The target was mitochondrial glutaredoxin-2 from Daphnia, modelled with this sequence: MGINSSSPSSEMSGAVTNAIRQRISQNTVVIYSKTYCPYCTMAKEVFDKMRQPYDLIELDQVQDSEQIQDALGKMTGTRTVPRVFVKGQCIGGGTDTQSLYKQGKLQDMLK

The starting binder was a 93-residue miniprotein: SFTERDVFNRAAAAEKFKFIYRLVLGGSTDERELRRARRILRIILRAYRRNPPRRFREMGISAEERRAQIEFREQSLPVAEELLAEVRRRLAQ

This is the structural model for those sequences.
Amino acid sequence: MGINSSSPSSEMSGAVTNAIRQRISQNTVVIYSKTYCPYCTMAKEVFDKMRQPYDLIELDQVQDSEQIQDALGKMTGTRTVPRVFVKGQCIGGGTDTQSLYKQGKLQDMLK
Amino acid sequence: SFTERDVFNRAAAAEKFKFIYRLVLGGSTDERELRRARRILRIILRAYRRNPPRRFREMGISAEERRAQIEFREQSLPVAEELLAEVRRRLAQ
Repeated sequence: MGINSSSPSSEMSGAVTNAIRQRISQNTVVIYSKTYCPYCTMAKEVFDKMRQPYDLIELDQVQDSEQIQDALGKMTGTRTVPRVFVKGQCIGGGTDTQSLYKQGKLQDMLK
Repeated sequence: SFTERDVFNRAAAAEKFKFIYRLVLGGSTDERELRRARRILRIILRAYRRNPPRRFREMGISAEERRAQIEFREQSLPVAEELLAEVRRRLAQ
């Protein structure tokens, strides 16, 4: 009989998205990053200054980085690093993180 | 101690960006530190402007490292320009 099944690409994309959703729900701050990226350093230094722990994924050190960046692009509108999540919500990249910090808003989010 | 050649050591350059971000986030007005930051940023910008991306093919590095160097350069140029403008603004106070 005929077989209708999801393509492997579609199932992998859904699995990657679900893993991201789980990670951002389980960790107060999550940063998707690349090791030497200056904008990623900007975001990390903000949370380090606040002494706020964060879960860190260095996309240049994982094998499925392109799939993760594609999923982040669909979820947030931008696939570039850093992608920064606070309490499950994307706050943007490095300059967005720094701006929220300078305004005192990031501190309010993390109370 | 930090030279134009050091700019192509991505770990060394990243440590300099980290140092400068800490100064900027901390609101530093220490002229000695700000002048050092200005000097480092000018070295970074000069090195990248003197060495366009095609130059990395001549450096005897792998294609993977060449792509990483090109990406780091593209991200670093606008950040270095913005940081230099800020450091200059503080030094002019």

The site comprised a target loop, Lys34 to Cys37, and the helix that follows it from Pro38, with Val81 and Gln98 nearby. The binder met this surface with its second and fifth helices. All structures and outcomes reported here were computed, and none was checked by experiment.

The first step, p.Phe72Tyr, altered a residue of the binder's fifth helix that lay against target Tyr36 and Pro38. It was predicted to improve binding, and the variant became the parent sequence. Tyrosine kept both contacts and added a hydrogen bond to the Tyr36 backbone, suggesting that a polar group suited this spot.

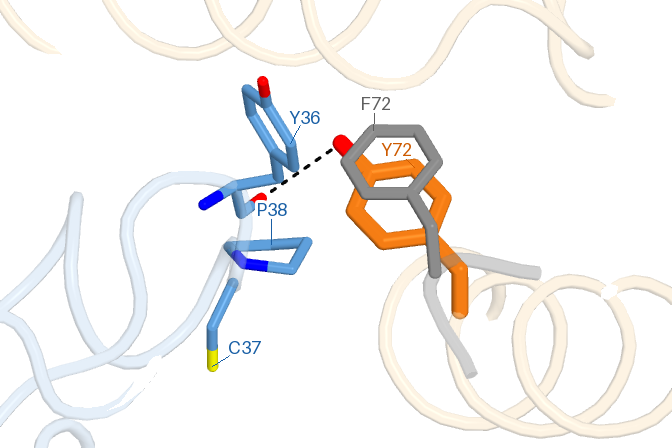
The substitution p.Phe72Tyr, with the old side chain in gray, the new one in orange, and target Tyr36, Cys37 and Pro38 in blue. Throughout, dashed lines are the polar contacts of just the one model drawn; the text goes by what most predictions agree on, which may be fewer bonds.

Next, p.Tyr72Thr replaced that same hydrogen-bonded ring. The variant ranked higher and became the parent sequence in turn. Threonine only grazed target Tyr36 and Pro38, but binder Pro78 gained a contact with target Tyr39. The smaller side chain may have let the helix settle in a way that outweighed the lost bond.

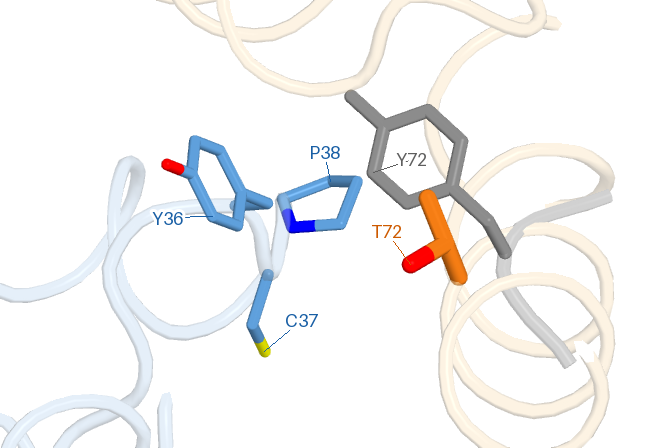
The substitution p.Tyr72Thr beside target Tyr36, Cys37 and Pro38.

In this parent sequence, binder Gln75 rested against target Cys37, Pro38 and Tyr39 and hydrogen-bonded to the backbone of Tyr39 and Val81. Its substitution, p.Gln75Ile, was predicted to impair binding severely. No reliable bound arrangement emerged, plausibly because a hydrocarbon side chain cannot satisfy those backbone groups.

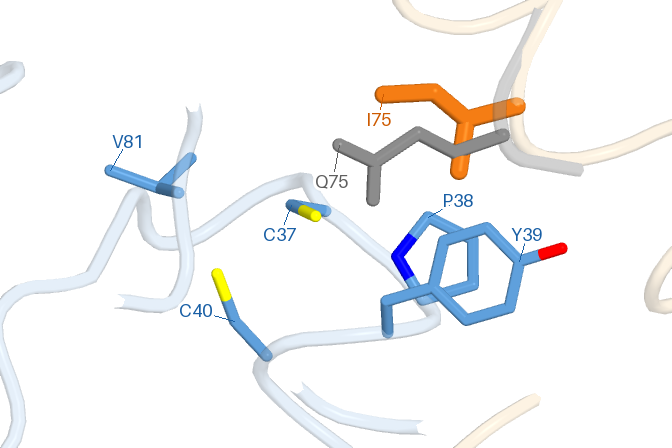
The substitution p.Gln75Ile among target Cys37, Pro38, Tyr39, Cys40 and Val81.

The step p.Ser76Phe enlarged the adjacent binder residue, which had only brushed target Pro38. It was expected to reduce affinity and was set aside. Phenylalanine packed against Pro38, binder Phe17 and Lys18 reached target Thr41, and binder Val79 reached target Met42, but binder Pro78 left target Tyr39. The added bulk probably shifted the binder's seating.

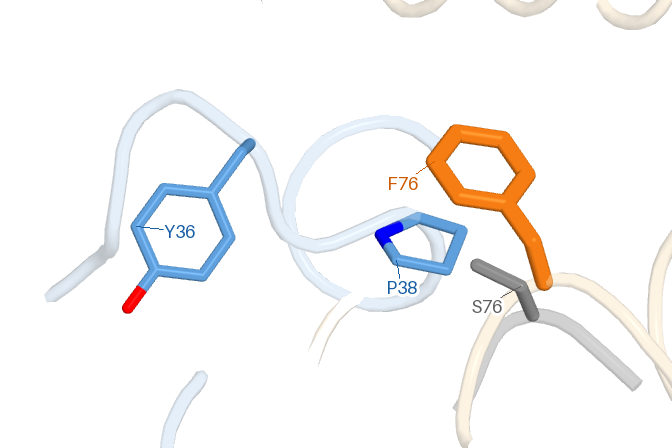
The substitution p.Ser76Phe with target Tyr36 and Pro38.

In the binder's second helix, p.Ala11Phe changed a residue with no persistent target contact. The variant ranked far lower and could not be placed on the target with confidence. Lost contacts could not explain this, although a large ring may simply have lacked room.

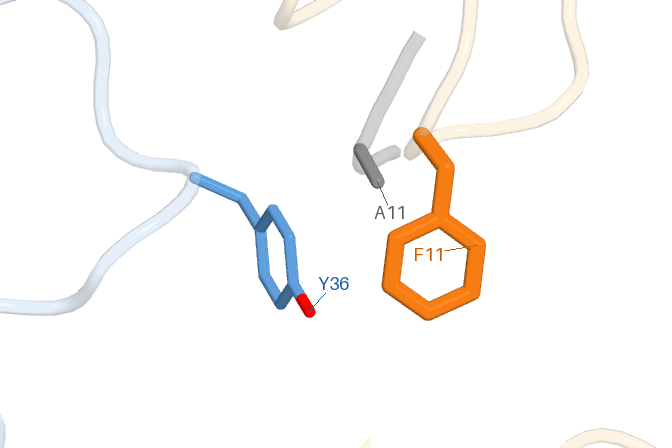
The p.Ala11Phe variant laid onto the parent's pose, near target Tyr36.

With p.Arg10Val, a long binder side chain lying against target Tyr36 became short and branched. This was predicted to weaken binding. Valine still touched Tyr36, so the contacts offered no clear reason.

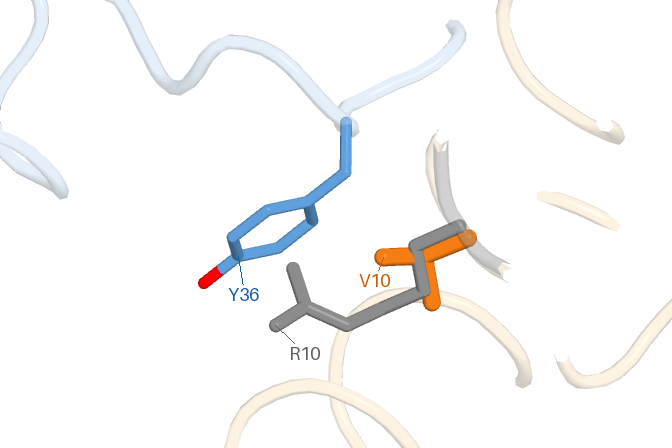
The substitution p.Arg10Val beside target Tyr36.

The substitution p.Arg22Tyr removed a binder arginine that both packed against target Glu45 and formed a salt bridge with it. The variant was predicted to bind far worse, and its position on the target was uncertain. A neutral ring presumably could not replace the charge pairing.

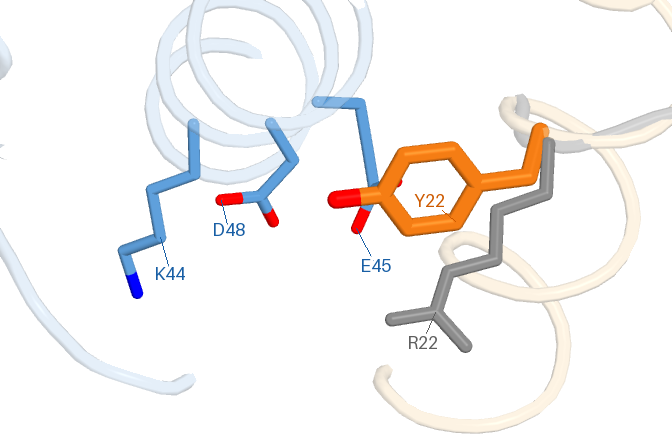
The p.Arg22Tyr variant laid onto the parent's pose, with target Lys44, Glu45 and Asp48.

One helical turn further along the binder, p.Leu25Tyr replaced a leucine in contact with target Glu45 and Val46. It ranked lower. Tyrosine lay against target Gln98 instead, and its backbone formed a hydrogen bond to target Lys49. The ring may have been too large for the space that leucine had occupied.

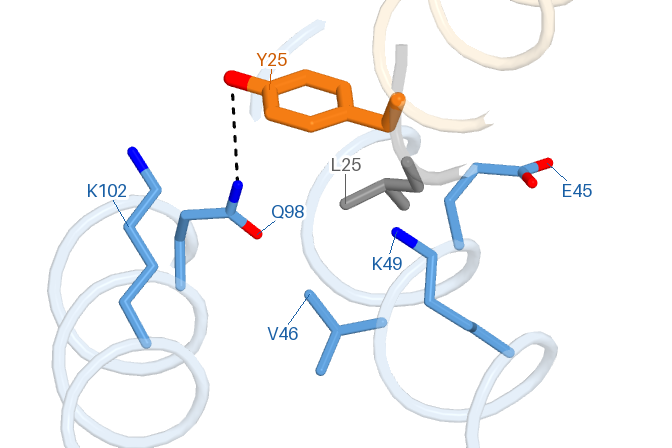
The substitution p.Leu25Tyr with target Glu45, Val46, Lys49, Gln98 and Lys102.

The step p.Phe17Leu exchanged a binder ring resting on target Pro38 for an aliphatic side chain. It was expected to reduce affinity. Leucine kept the contact, and binder Lys18 gained one with target Thr41. Aromatic faces pair favorably with proline rings, which may have been the phenylalanine's advantage.

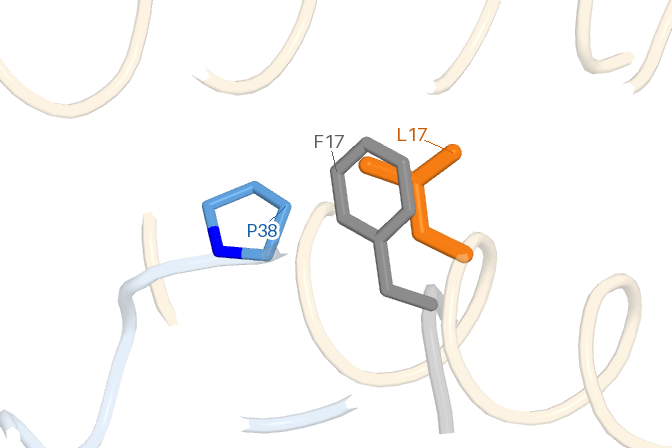
The substitution p.Phe17Leu beside target Pro38.

Back in the fifth helix, p.Glu71Asp shortened the binder's salt-bridge partner for target Lys34 by one methylene group. Binding was predicted to weaken greatly. Aspartate scarcely reached Lys34, and binder Gln75 lost its packing against target Pro38. The negative charge apparently helped only when carried far enough from the helix.

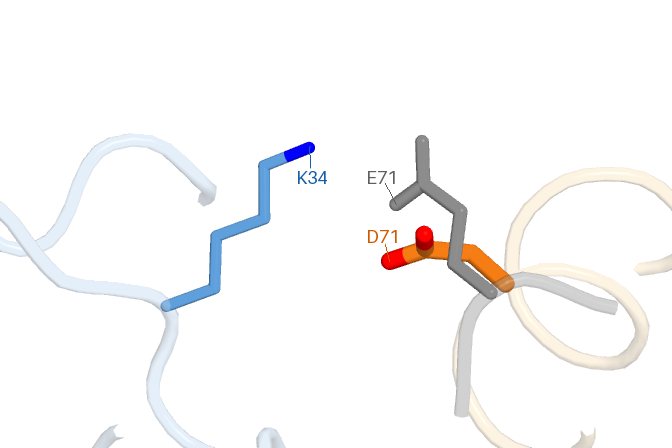
The substitution p.Glu71Asp opposite target Lys34.

The step p.Ser76Val returned to the binder serine at the edge of target Pro38. The variant ranked far lower, although valine packed against the proline. Valine branches at its beta carbon, and bulk so near the backbone may have crowded the helix against the target.

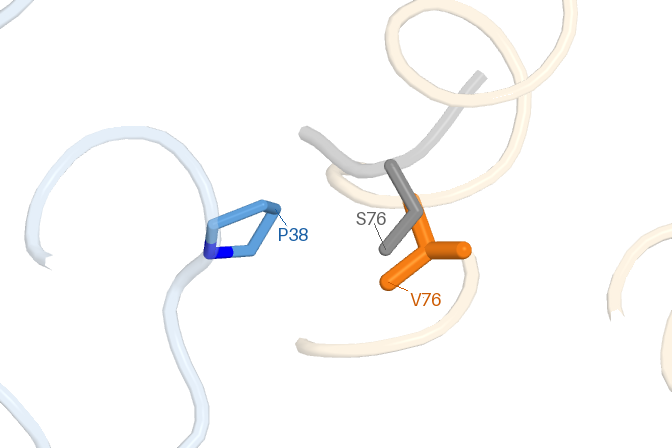
The substitution p.Ser76Val beside target Pro38.

In p.Gln75Glu, a carboxylate replaced the binder amide that bonded to the backbone of target Tyr39 and Val81. This was predicted to impair binding. Glutamate still lay against target Pro38 and Tyr39, but lost the hydrogen bonds and the contact with target Cys37. Though similar in shape, its charged side chain cannot donate a hydrogen bond, which probably mattered here.

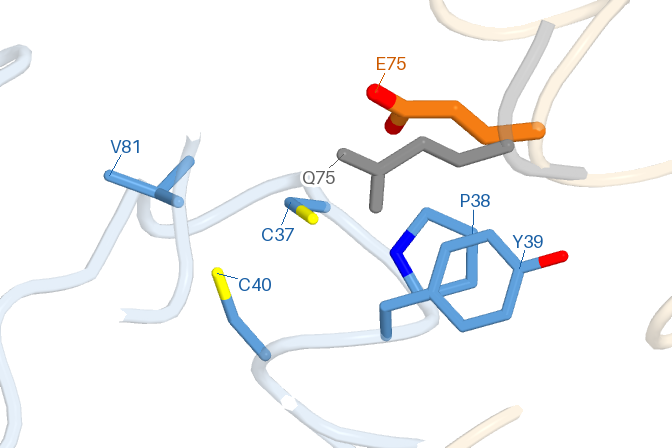
The substitution p.Gln75Glu among target Cys37, Pro38, Tyr39, Cys40 and Val81.

The substitution p.Ser76Thr added a methyl group to the binder serine that skimmed target Pro38. The variant was predicted to bind much worse. Threonine made equally slight contact, and binder Pro78 parted from target Tyr39. Since the hydroxyl remained, branching seemed the likelier cause.

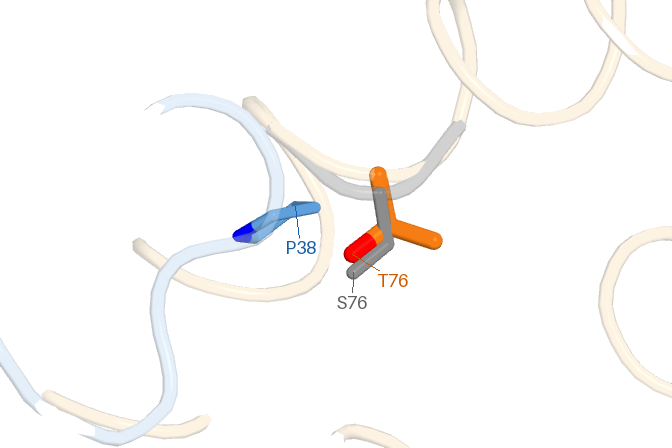
The substitution p.Ser76Thr next to target Pro38.

At the same lightly touching serine, p.Ser76Ile introduced a larger hydrophobic group. It was expected to reduce affinity sharply. Isoleucine met target Pro38, while binder Gln75 lost target Cys37 and binder Pro78 lost target Tyr39. Valine, threonine and isoleucine had each fared worse than the bigger phenylalanine, suggesting that beta branching cost more here than size alone.

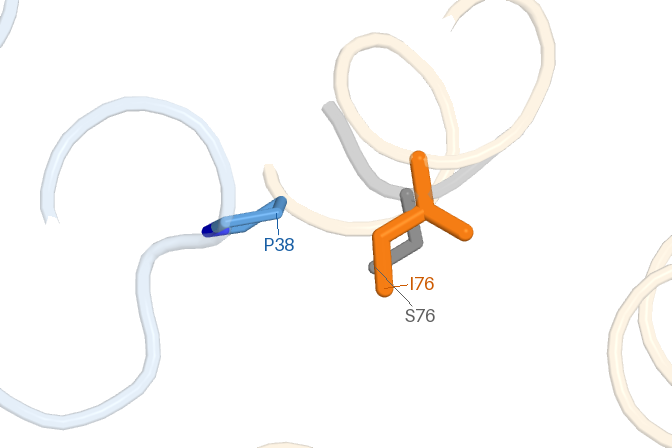
The substitution p.Ser76Ile with target Pro38.

The step p.Leu25Ser put a small polar residue in place of the binder leucine that lay against target Glu45 and Val46. Predicted binding was essentially unchanged, and the parent sequence kept its leucine. Serine gave up that packing, but its backbone hydrogen-bonded to target Lys49, and binder Lys18 reached target Thr41. Either these gains offset the loss or the leucine had contributed little.

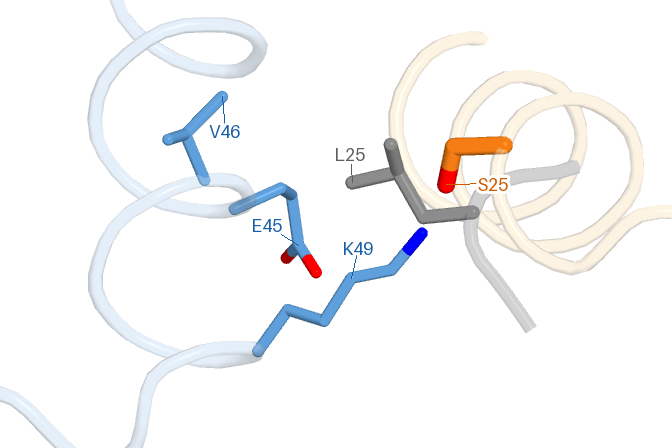
The substitution p.Leu25Ser with target Glu45, Val46 and Lys49.

With p.Gln75Leu, a nonpolar residue of similar size replaced the binder glutamine bonded to the backbone of target Tyr39 and Val81. The variant ranked far lower and yielded no dependable model of the complex. Because leucine suits helices well, the missing amide was the simplest explanation common to isoleucine, glutamate and leucine.

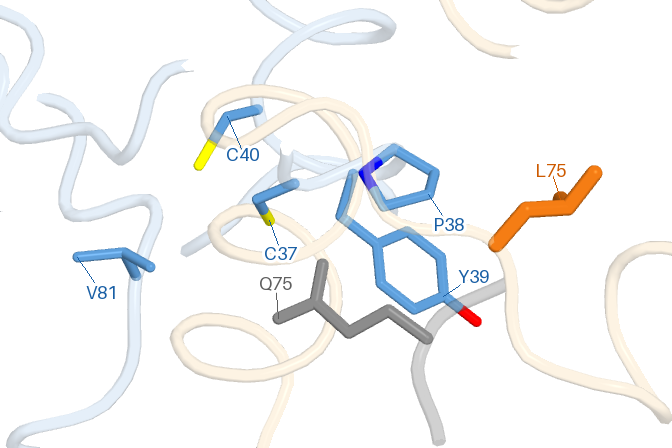
The p.Gln75Leu variant laid onto the parent's pose, with target Cys37, Pro38, Tyr39, Cys40 and Val81.

Further along the fifth helix, p.Glu82Met replaced a binder glutamate that made only glancing contact with target Gln98 and Lys102. It was predicted to strengthen binding and was carried forward. Methionine packed against target Met42, so a flexible nonpolar chain probably extended the hydrophobic interface where the charge had done little.

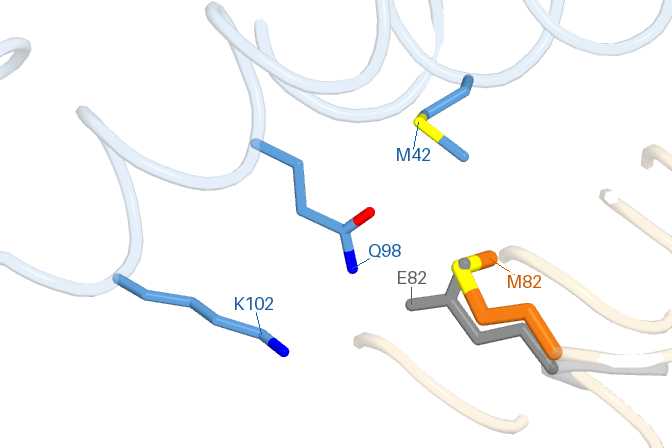
The substitution p.Glu82Met with target Met42, Gln98 and Lys102.

The best design overall differed from the start by p.Phe72Thr + p.Glu82Met. It ranked far higher than the starting binder, and its interface was modelled with confidence. Its sequence was: SFTERDVFNRAAAAEKFKFIYRLVLGGSTDERELRRARRILRIILRAYRRNPPRRFREMGISAEERRAQIETREQSLPVAEMLLAEVRRRLAQ

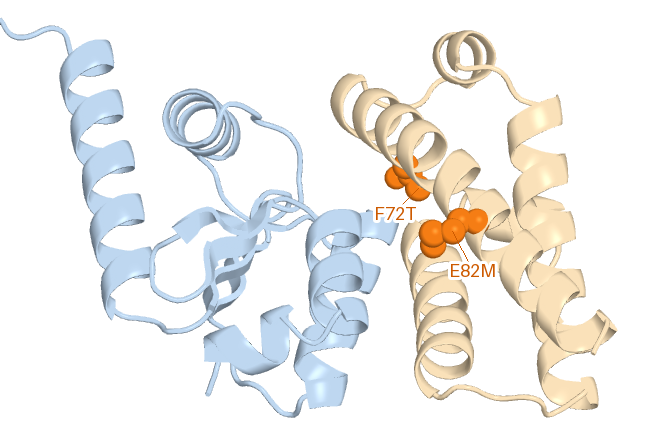
The whole final complex, with the target in pale blue, the binder in pale orange, and side chains that differ from the start as orange spheres.

Taken together, the predictions favored a binder that surrounded target Tyr36, Pro38 and Tyr39 and held them with closely fitted polar groups. Binder position 75 called for glutamine, whose amide bonded to the target backbone. On either side, position 71 called for the full reach of glutamate toward target Lys34, and position 22 for arginine opposite target Glu45. Among the binder's packing residues, the predictions preferred an aromatic ring at 17 against target Pro38, arginine over valine at 10, threonine over either aromatic residue at 72, and methionine at 82 against target Met42.

The predictions also favored leaving some binder positions small: alanine at 11 and serine at 76, where beta-branched residues were especially costly. Position 25 accepted leucine or serine more readily than tyrosine. The changes to avoid were those that removed the amide, shortened or neutralized a salt-bridge partner, or added bulk where a new local contact came at the expense of neighboring ones.